The binder covered one face of a CheY-like chemotaxis protein from Catenuloplanes. This surface comprised the target's first helix, the neighbouring loops and the start of its last helix, with a nonpolar centre and a charged rim. All structures and binding effects here were computed rather than measured, and may be mistaken.

Target sequence: MAHVIAAEDEPEIQQLLRLILERAGHTVIVVGDGAAVLAAVAEHRPDLVLLDLGLPHVGGLDLCRALRGDPATGALPIGVVSGQITPPFTAVYDAGATAVLVKPFTRAQLLELVDTLSAVPVAPSRPGSADQYA

Starting minibinder, 79 residues: PKRADLSPEQRAINAEARRLYERFVIRFLRRALRRGVPGVREHAEALVENFGEKGDDDDDPYAFFTREELARIVRRALA

Co-folded model of the target and the binder:
Amino acid sequence: MAHVIAAEDEPEIQQLLRLILERAGHTVIVVGDGAAVLAAVAEHRPDLVLLDLGLPHVGGLDLCRALRGDPATGALPIGVVSGQITPPFTAVYDAGATAVLVKPFTRAQLLELVDTLSAVPVAPSRPGSADQYA
Amino acid sequence: PKRADLSPEQRAINAEARRLYERFVIRFLRRALRRGVPGVREHAEALVENFGEKGDDDDDPYAFFTREELARIVRRALA
Repeated sequence: MAHVIAAEDEPEIQQLLRLILERAGHTVIVVGDGAAVLAAVAEHRPDLVLLDLGLPHVGGLDLCRALRGDPATGALPIGVVSGQITPPFTAVYDAGATAVLVKPFTRAQLLELVDTLSAVPVAPSRPGSADQYA
Repeated sequence: PKRADLSPEQRAINAEARRLYERFVIRFLRRALRRGVPGVREHAEALVENFGEKGDDDDDPYAFFTREELARIVRRALA
């Protein structure tokens, strides 16, 4: 069970994320505007965030950088949801994303991402682990 | 637990999620094709291929589709 903030501006995708994640036993707060994400993280203190790159006002990469630059959230797991289908995702990881999920995705892929992000690793595995799905 | 064990309320939630997911897949794949995004067809095929790593989808009470149903949605989106 994880407490998730999901930043997504399309209402149908917002509802889909709620249905998938809440049915799996997670709590989900959906934020539709990038400008509201940092305040929501500070207020709710989630276990992880899911950030769509195409958010209005403040883009997902800028949000990654802002979260990593704040000591209170610098270690927060960040899943980026991307419409870019083929690698490289260098800019996304350089901004501080923990993992990338490519749209469209399956229910199982979303749940596996959340499970991976909510794990408390001692140290990341070498490249070639489950984190290379993108 | 099997799909046959779901309550009417749970079945309704699954039906709503199924409709939303179908629209999500079709709309996104068609938008990506129209914009010339590289790898759209390969991604769509992988989505179907990797859908069920194992097991019988009829035994997953929270699956929205079988693999065959997802394949049909993907084919419609790519047509």

The binder's first helix lay across target L16 and P104, its second helix met target I85, and a later loop reached target R107. A script chose the substitutions, all in the binder. Each trial was made from and compared with the template, the best design so far.

## Trial 1

The predicted outcome of P38N+H43I was a less stable complex. In the second helix, H43 had touched target I85, V102 and P104 and hydrogen-bonded to the P104 backbone. Isoleucine, which cannot make that bond, kept only I85. Loop position 38 was peripheral with either residue. Neither substitution was kept.

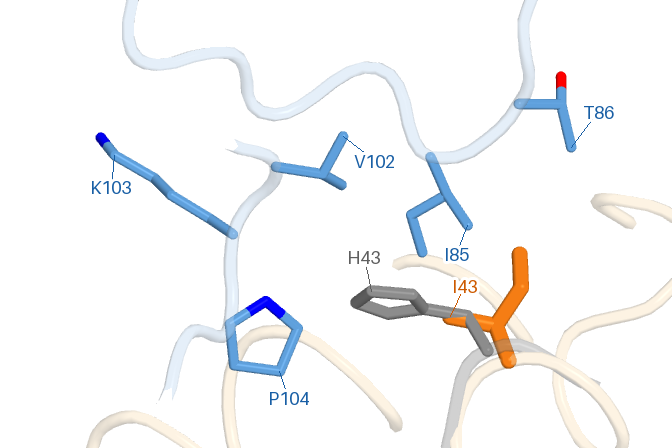
H43I near target I85, V102 and P104, with the old side chain gray, the new one orange and target residues blue. The close-ups each come from a single predicted structure, whose polar contacts are dashed; the text goes by what most predictions agree on, which may be fewer bonds.

## Trial 2

With Y21M+V37E, the binder was expected to bind more tightly. In the first helix, M21 kept the tyrosine's contacts with target L16 and T106 but lost F105. Loop residue E37 still lay against target I85, and added Q84 and a hydrogen bond to the I85 backbone. That polar anchor may have driven the gain. The pair became part of the template.

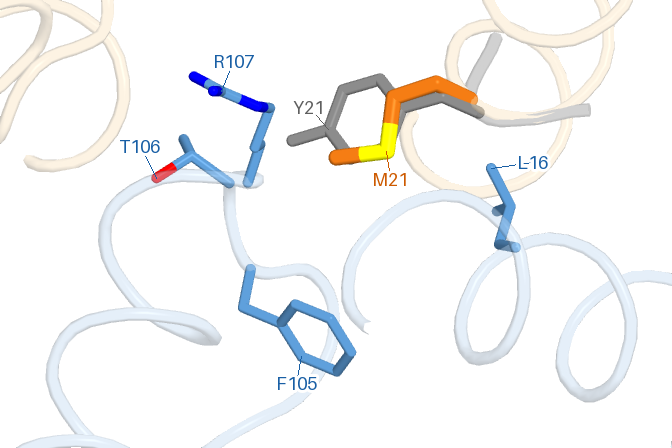
Y21M beside target L16, F105 and T106.

## Trial 3

Prediction: L47E+Y62N greatly weakened binding. L47, in the second helix, had rested on target P104 and F105, and loop residue Y62 on target R23. The variant could not be placed reliably, so its contacts were unknown. A charge against nonpolar residues was one plausible cost. The template stood.

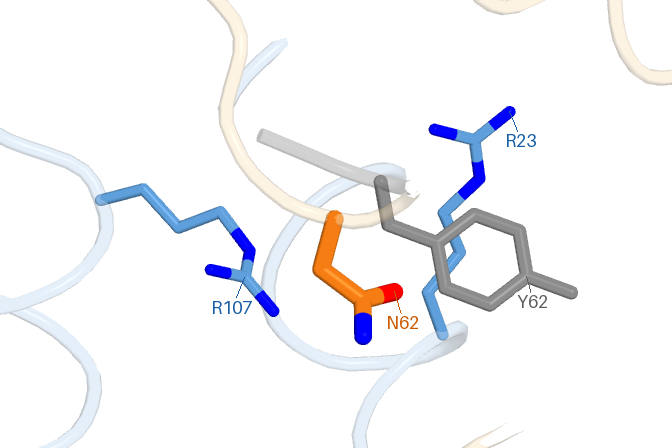
Y62N near target R23 and R107, with the variant laid onto the earlier design's pose.

## Trial 4

A17L+R76K was computed to stabilize the complex. In the first helix, A17 had only grazed the target, whereas leucine reached target L19 and I20. Binder Q10 and I13 also engaged target R23. Position 76, in the third helix, made no lasting contact, so better nonpolar filling at 17 seemed the likelier cause. Both were carried forward.

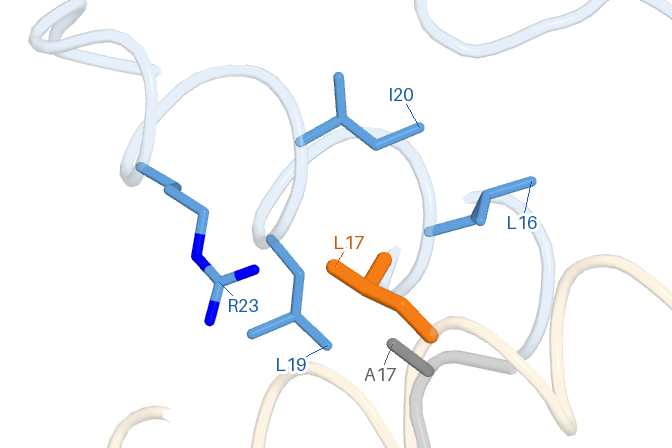
A17L beside target L16, L19, I20 and R23.

## Trial 5

With I13E+L20V, weaker binding was expected. Both sites lay in the first helix. Binder E13 added a salt bridge to target R23, but binder Q10 lost its backbone hydrogen bond there. The shorter V20 kept target E12 and L16 while losing Q15. The new charge pair apparently did not compensate, and both were dropped.

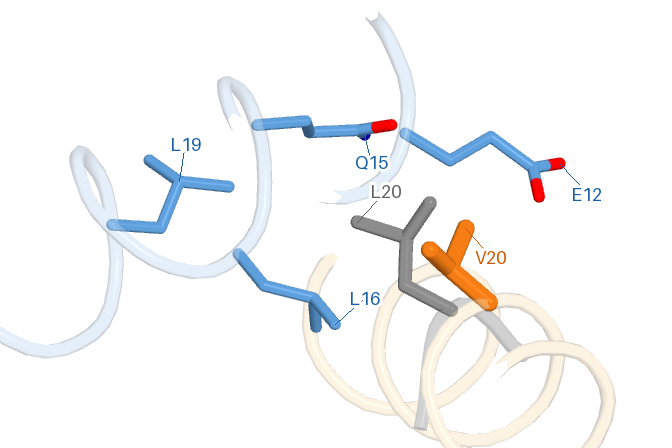
L20V beside target E12, Q15, L16 and L19.

## Trial 6

Prediction: L17A+E37V, both returns to starting residues, weakened binding. A17 kept target L19 but lost I20. V37 touched target I85 but could not reproduce the glutamate's hydrogen bonds to I85 and T86. Either loss could have mattered, and the template retained L17 and E37.

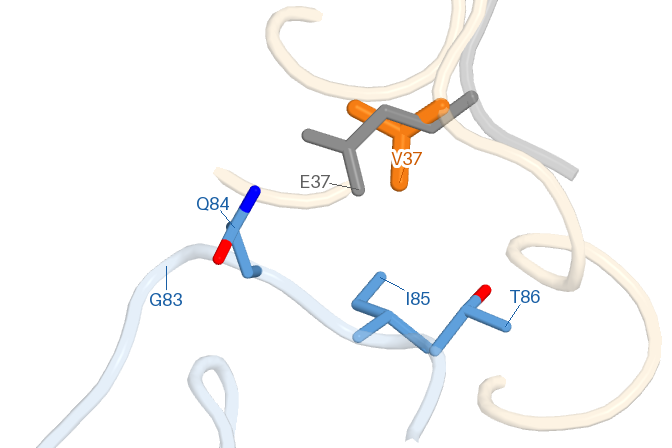
E37V beside target G83, Q84, I85 and T86.

## Trial 7

The modelled outcome of F28T+H43Y was a more stable complex. Y43 kept the histidine's hydrogen bond to the target P104 backbone, added another to the V102 backbone, and lay against I85, V102 and P104. An aromatic ring with a polar tip seemed well suited to this mixed surface. In the first helix, the smaller T28 kept target K103 and P104 but gave up I13 and G83. Binder L47 lost target P104 and F105. The pair joined the template, with neither tested alone.

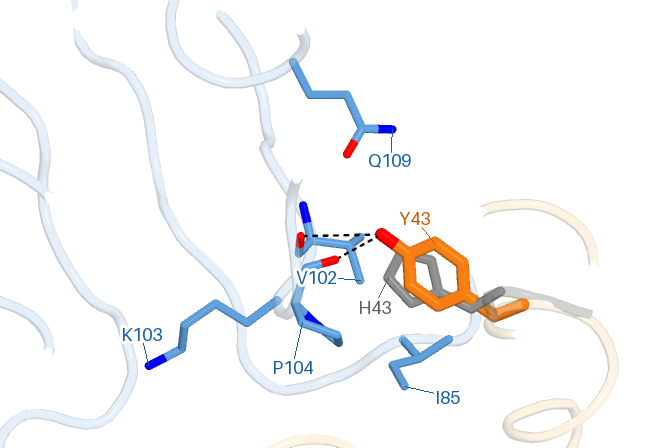
H43Y beside target I85, V102, P104 and Q109.

## Trial 8

With L47F+D60E, the binder was expected to bind less tightly. F47 added target P104 and F105 to the leucine's contact with T106. In the loop, however, E60 lost the salt bridge that D60 had made with target R107, suggesting that length mattered as well as charge. Neither was kept.

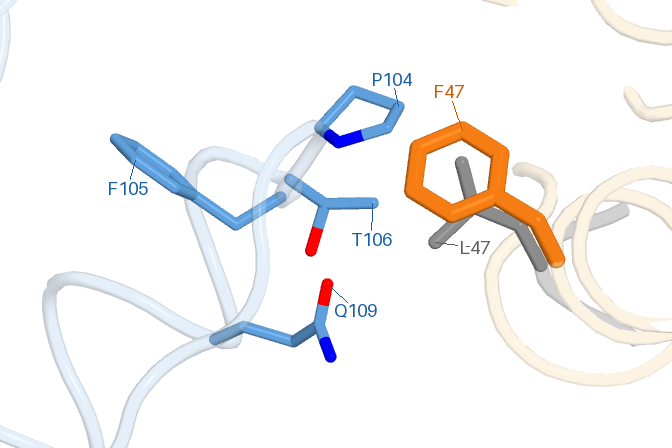
L47F beside target P104, F105, T106 and Q109.

## Trial 9

Prediction: R27M+L47N sharply weakened binding. In the first helix, M27 touched target I13 but gave up the arginine's salt bridge to target E12. N47 exchanged nonpolar contact with target T106 for a hydrogen bond to Q109. Both exchanges may have been costly, and the template stood.

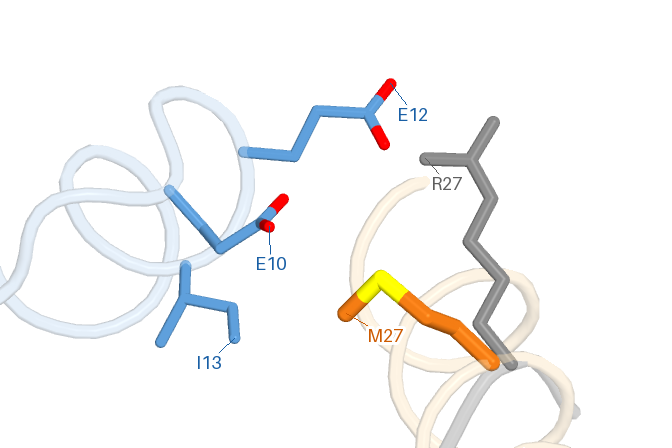
R27M beside target E10, E12 and I13.

## Trial 10

F24Y+L29I was predicted to destabilize the complex severely. Both first-helix positions kept their partners: target I13, L16, K103, P104 and F105 for Y24, and P104 for I29. Those contacts did not explain so large a loss. Burying a hydroxyl in a nonpolar pocket, or placing a β-branched residue in the helix, may have contributed. Both were discarded.

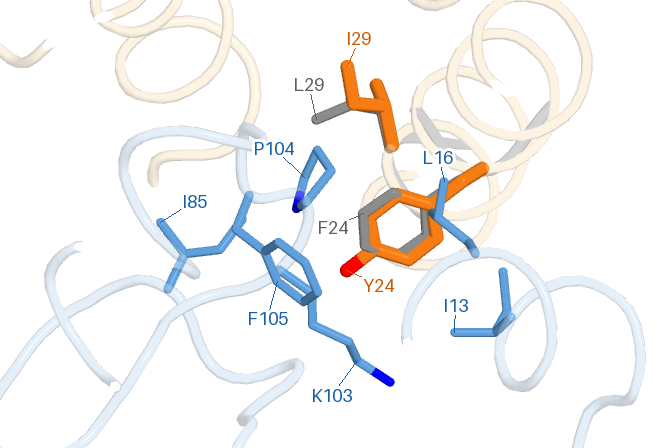
F24Y+L29I near target I13, L16, P104 and F105.

## Trial 11

With D56V+L70F, the binder was expected to bind about as tightly. Loop residue D56 had formed a salt bridge with target R107 and a hydrogen bond to the A108 backbone, and valine lost both. In the third helix, F70 settled against target T106, which leucine had only brushed. The effects may have cancelled, or both been small. The template was unchanged.

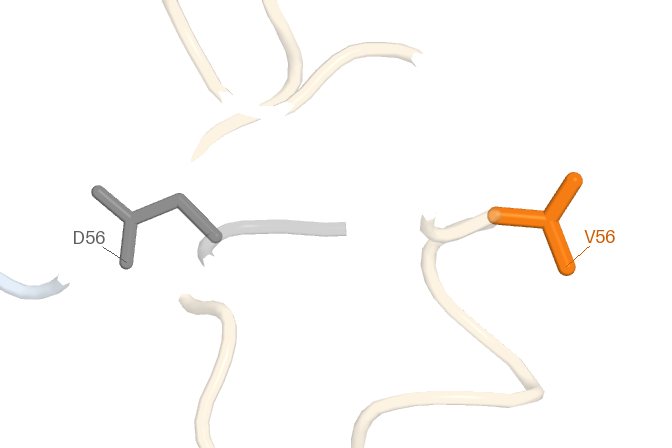
D56V, with the old binder laid onto the new pose and no target residue close enough to be drawn.

## Trial 12

Prediction: F24Q+L70T greatly weakened binding. Q24 stayed in the pocket and hydrogen-bonded to the target F105 backbone, but lost K103. T70 lost a marginal contact with target T106. As with tyrosine, a polar group in this nonpolar pocket was the likelier problem. Neither was kept.

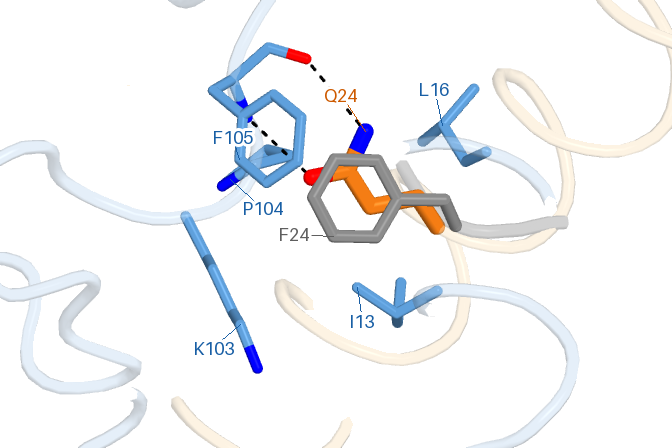
F24Q among target I13, L16, K103, P104 and F105.

## Trial 13

The computed outcome of Y43H+L47A was a much less stable complex. H43 touched only target I85, losing the tyrosine's packing and backbone hydrogen bonds at V102 and P104. A47 no longer reached target T106. Together they probably loosened the second helix's hold, and the template stood.

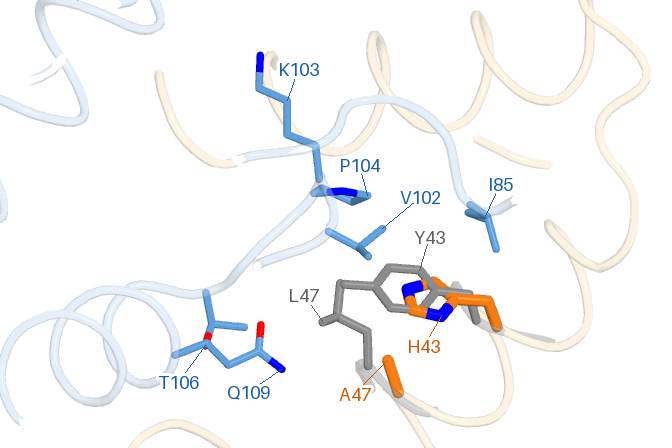
Y43H+L47A near target I85, V102, P104 and T106.

## Trial 14

With E37V+F51D, weaker binding was expected. V37 again forfeited the hydrogen bonds to the target I85 and T86 backbone, and binder R35 lost its bond to target G83. Loop residue D51 stayed on target T106 and added a hydrogen bond to it, apparently too little to compensate. Both were dropped.

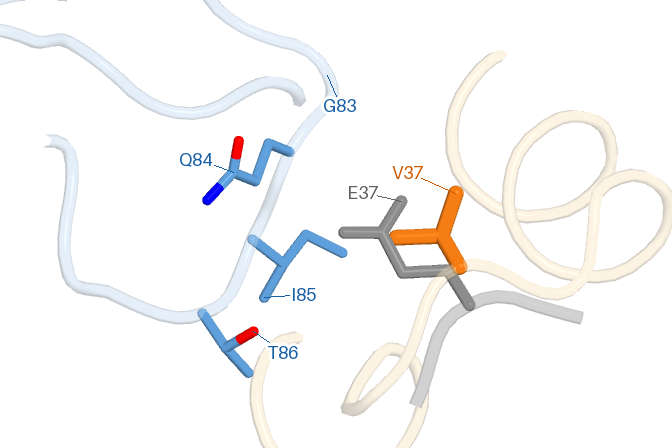
E37V beside target G83, Q84, I85 and T86.

## Trial 15

Prediction: N14E+K54R weakened binding. In the first helix, E14 replaced a hydrogen bond to target R23 with a salt bridge, while binder Q10 lost its bond to that arginine. Loop position 54 stayed marginal, shifting from target A108 to E112. As in trial 5, an acid beside target R23 brought no net gain. Neither was kept.

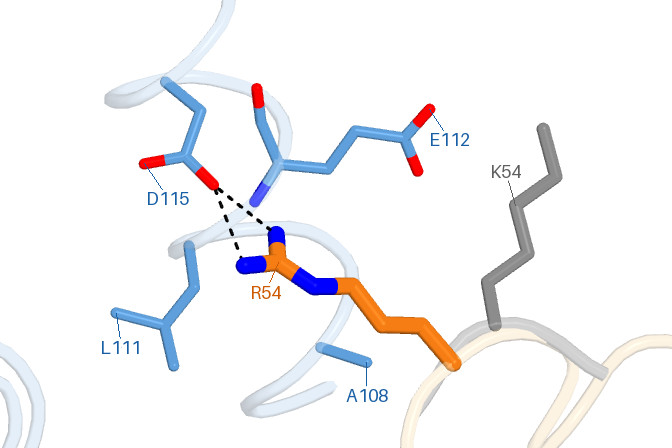
K54R near target A108, L111, E112 and D115.

## Trial 16

I13F+R31K was predicted to destabilize the complex. K31, in the first helix, preserved the salt bridge to target E10. Binder F13 added target L19 to its contact with target R23, but binder L17 lost L19, and binder Q10 and N14 lost their hydrogen bonds to the arginine. The ring may have crowded its neighbours. The template stood.

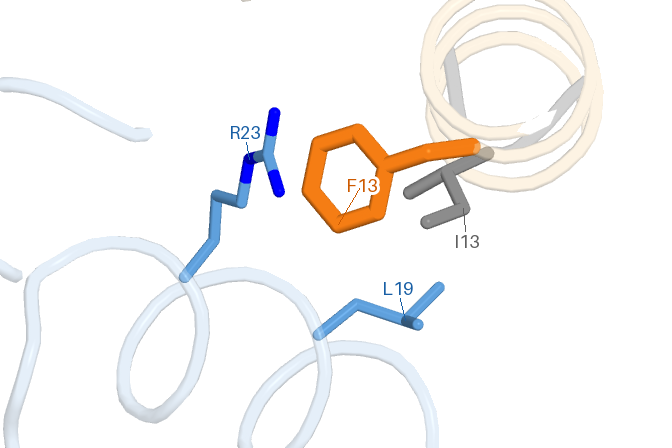
I13F beside target L19 and R23.

## Trial 17

With L17V+E37H, the binder was expected to bind less tightly. V17 still touched target L19. H37 kept only target Q84, losing the hydrogen bonds to the I85 and T86 backbone, and binder R35 again let go of target G83. Histidine seemed a poor stand-in for a carboxylate here. Both were discarded.

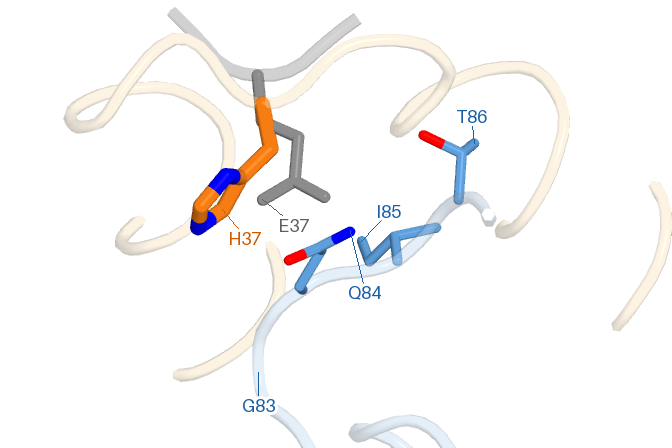
E37H beside target G83, Q84, I85 and T86.

## Trial 18

Prediction: L47Y+A63E weakened binding. Y47 added target P104 and F105, including a backbone hydrogen bond to F105, and loop residue E63 formed a salt bridge with target R107. Yet binder M21 lost target T106 and binder F64 lost target I20, so the new contacts may have displaced useful ones. Neither was kept.

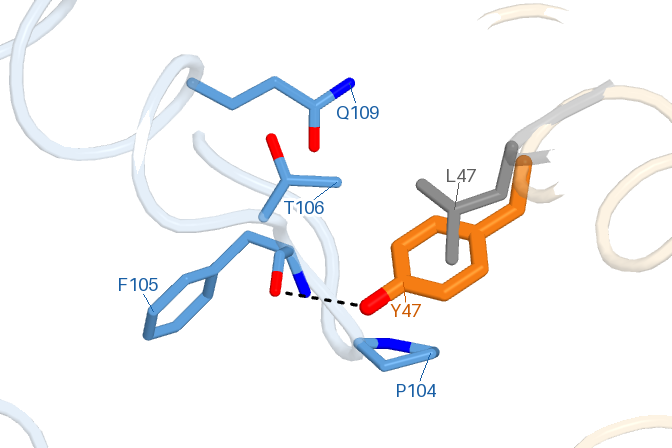
L47Y beside target P104, F105, T106 and Q109.

## Trial 19

The modelled outcome of V40L+Y43R was a less stable complex. In the second helix, L40 only skimmed target I85, where valine had rested. R43 kept target I85 and V102 but lost P104 and the tyrosine's backbone hydrogen bonds, perhaps because a flexible chain fitted less well than a ring. The template stood.

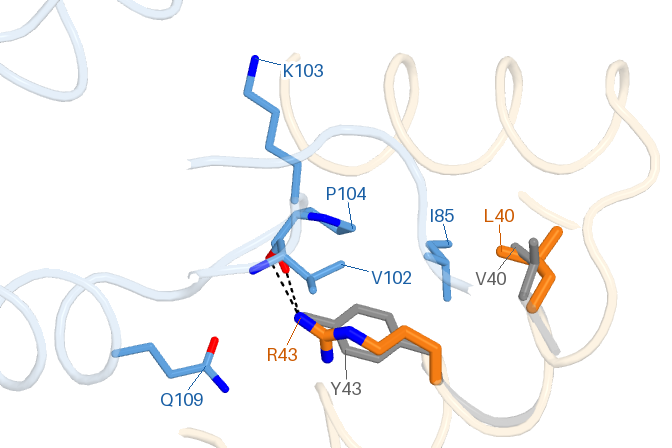
V40L+Y43R near target I85, V102 and P104.

## The final design

The best design came from trial 7 and carried A17L+Y21M+F28T+V37E+H43Y+R76K. It was predicted to bind far better than the start, with a confidently modelled interface.

Final sequence: PKRADLSPEQRAINAELRRLMERFVIRTLRRALRRGEPGVREYAEALVENFGEKGDDDDDPYAFFTREELARIVRKALA

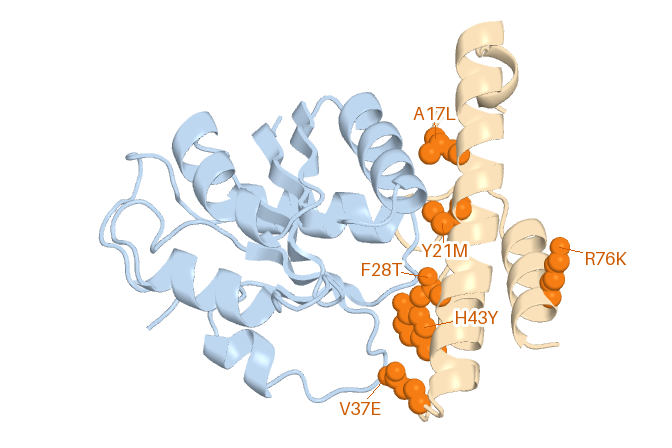
The final complex, with the target pale blue, the binder pale orange and side chains that differ from the start as orange spheres.

## What the target wanted

Substitutions came in pairs, so preferences at single positions were inferences. At the centre, the predictions favored a nonpolar ring, binder F24, among target I13, L16, P104 and F105. Leucines at binder positions 17 and 20 covered the target's first helix, while M21 and T28 were accommodated beside the pocket. Binder position 47 did best as leucine: variants with small or polar residues there fared far worse, and those with aromatics also fell short.

Exposed target backbone favored well-placed hydrogen-bonding partners, with binder E37 at I85 and T86, and binder Y43 at V102 and P104. At the rim, the favored design paired binder R23 and R27 with target E12, binder R31 with target E10, and binder D60 with target R107. Binder D56 appeared more dispensable.

The predictions argued against polar groups at binder position 24, replacing E37 or Y43, and putting acids or extra bulk beside target R23. They did not favor added contacts that came at the expense of existing ones.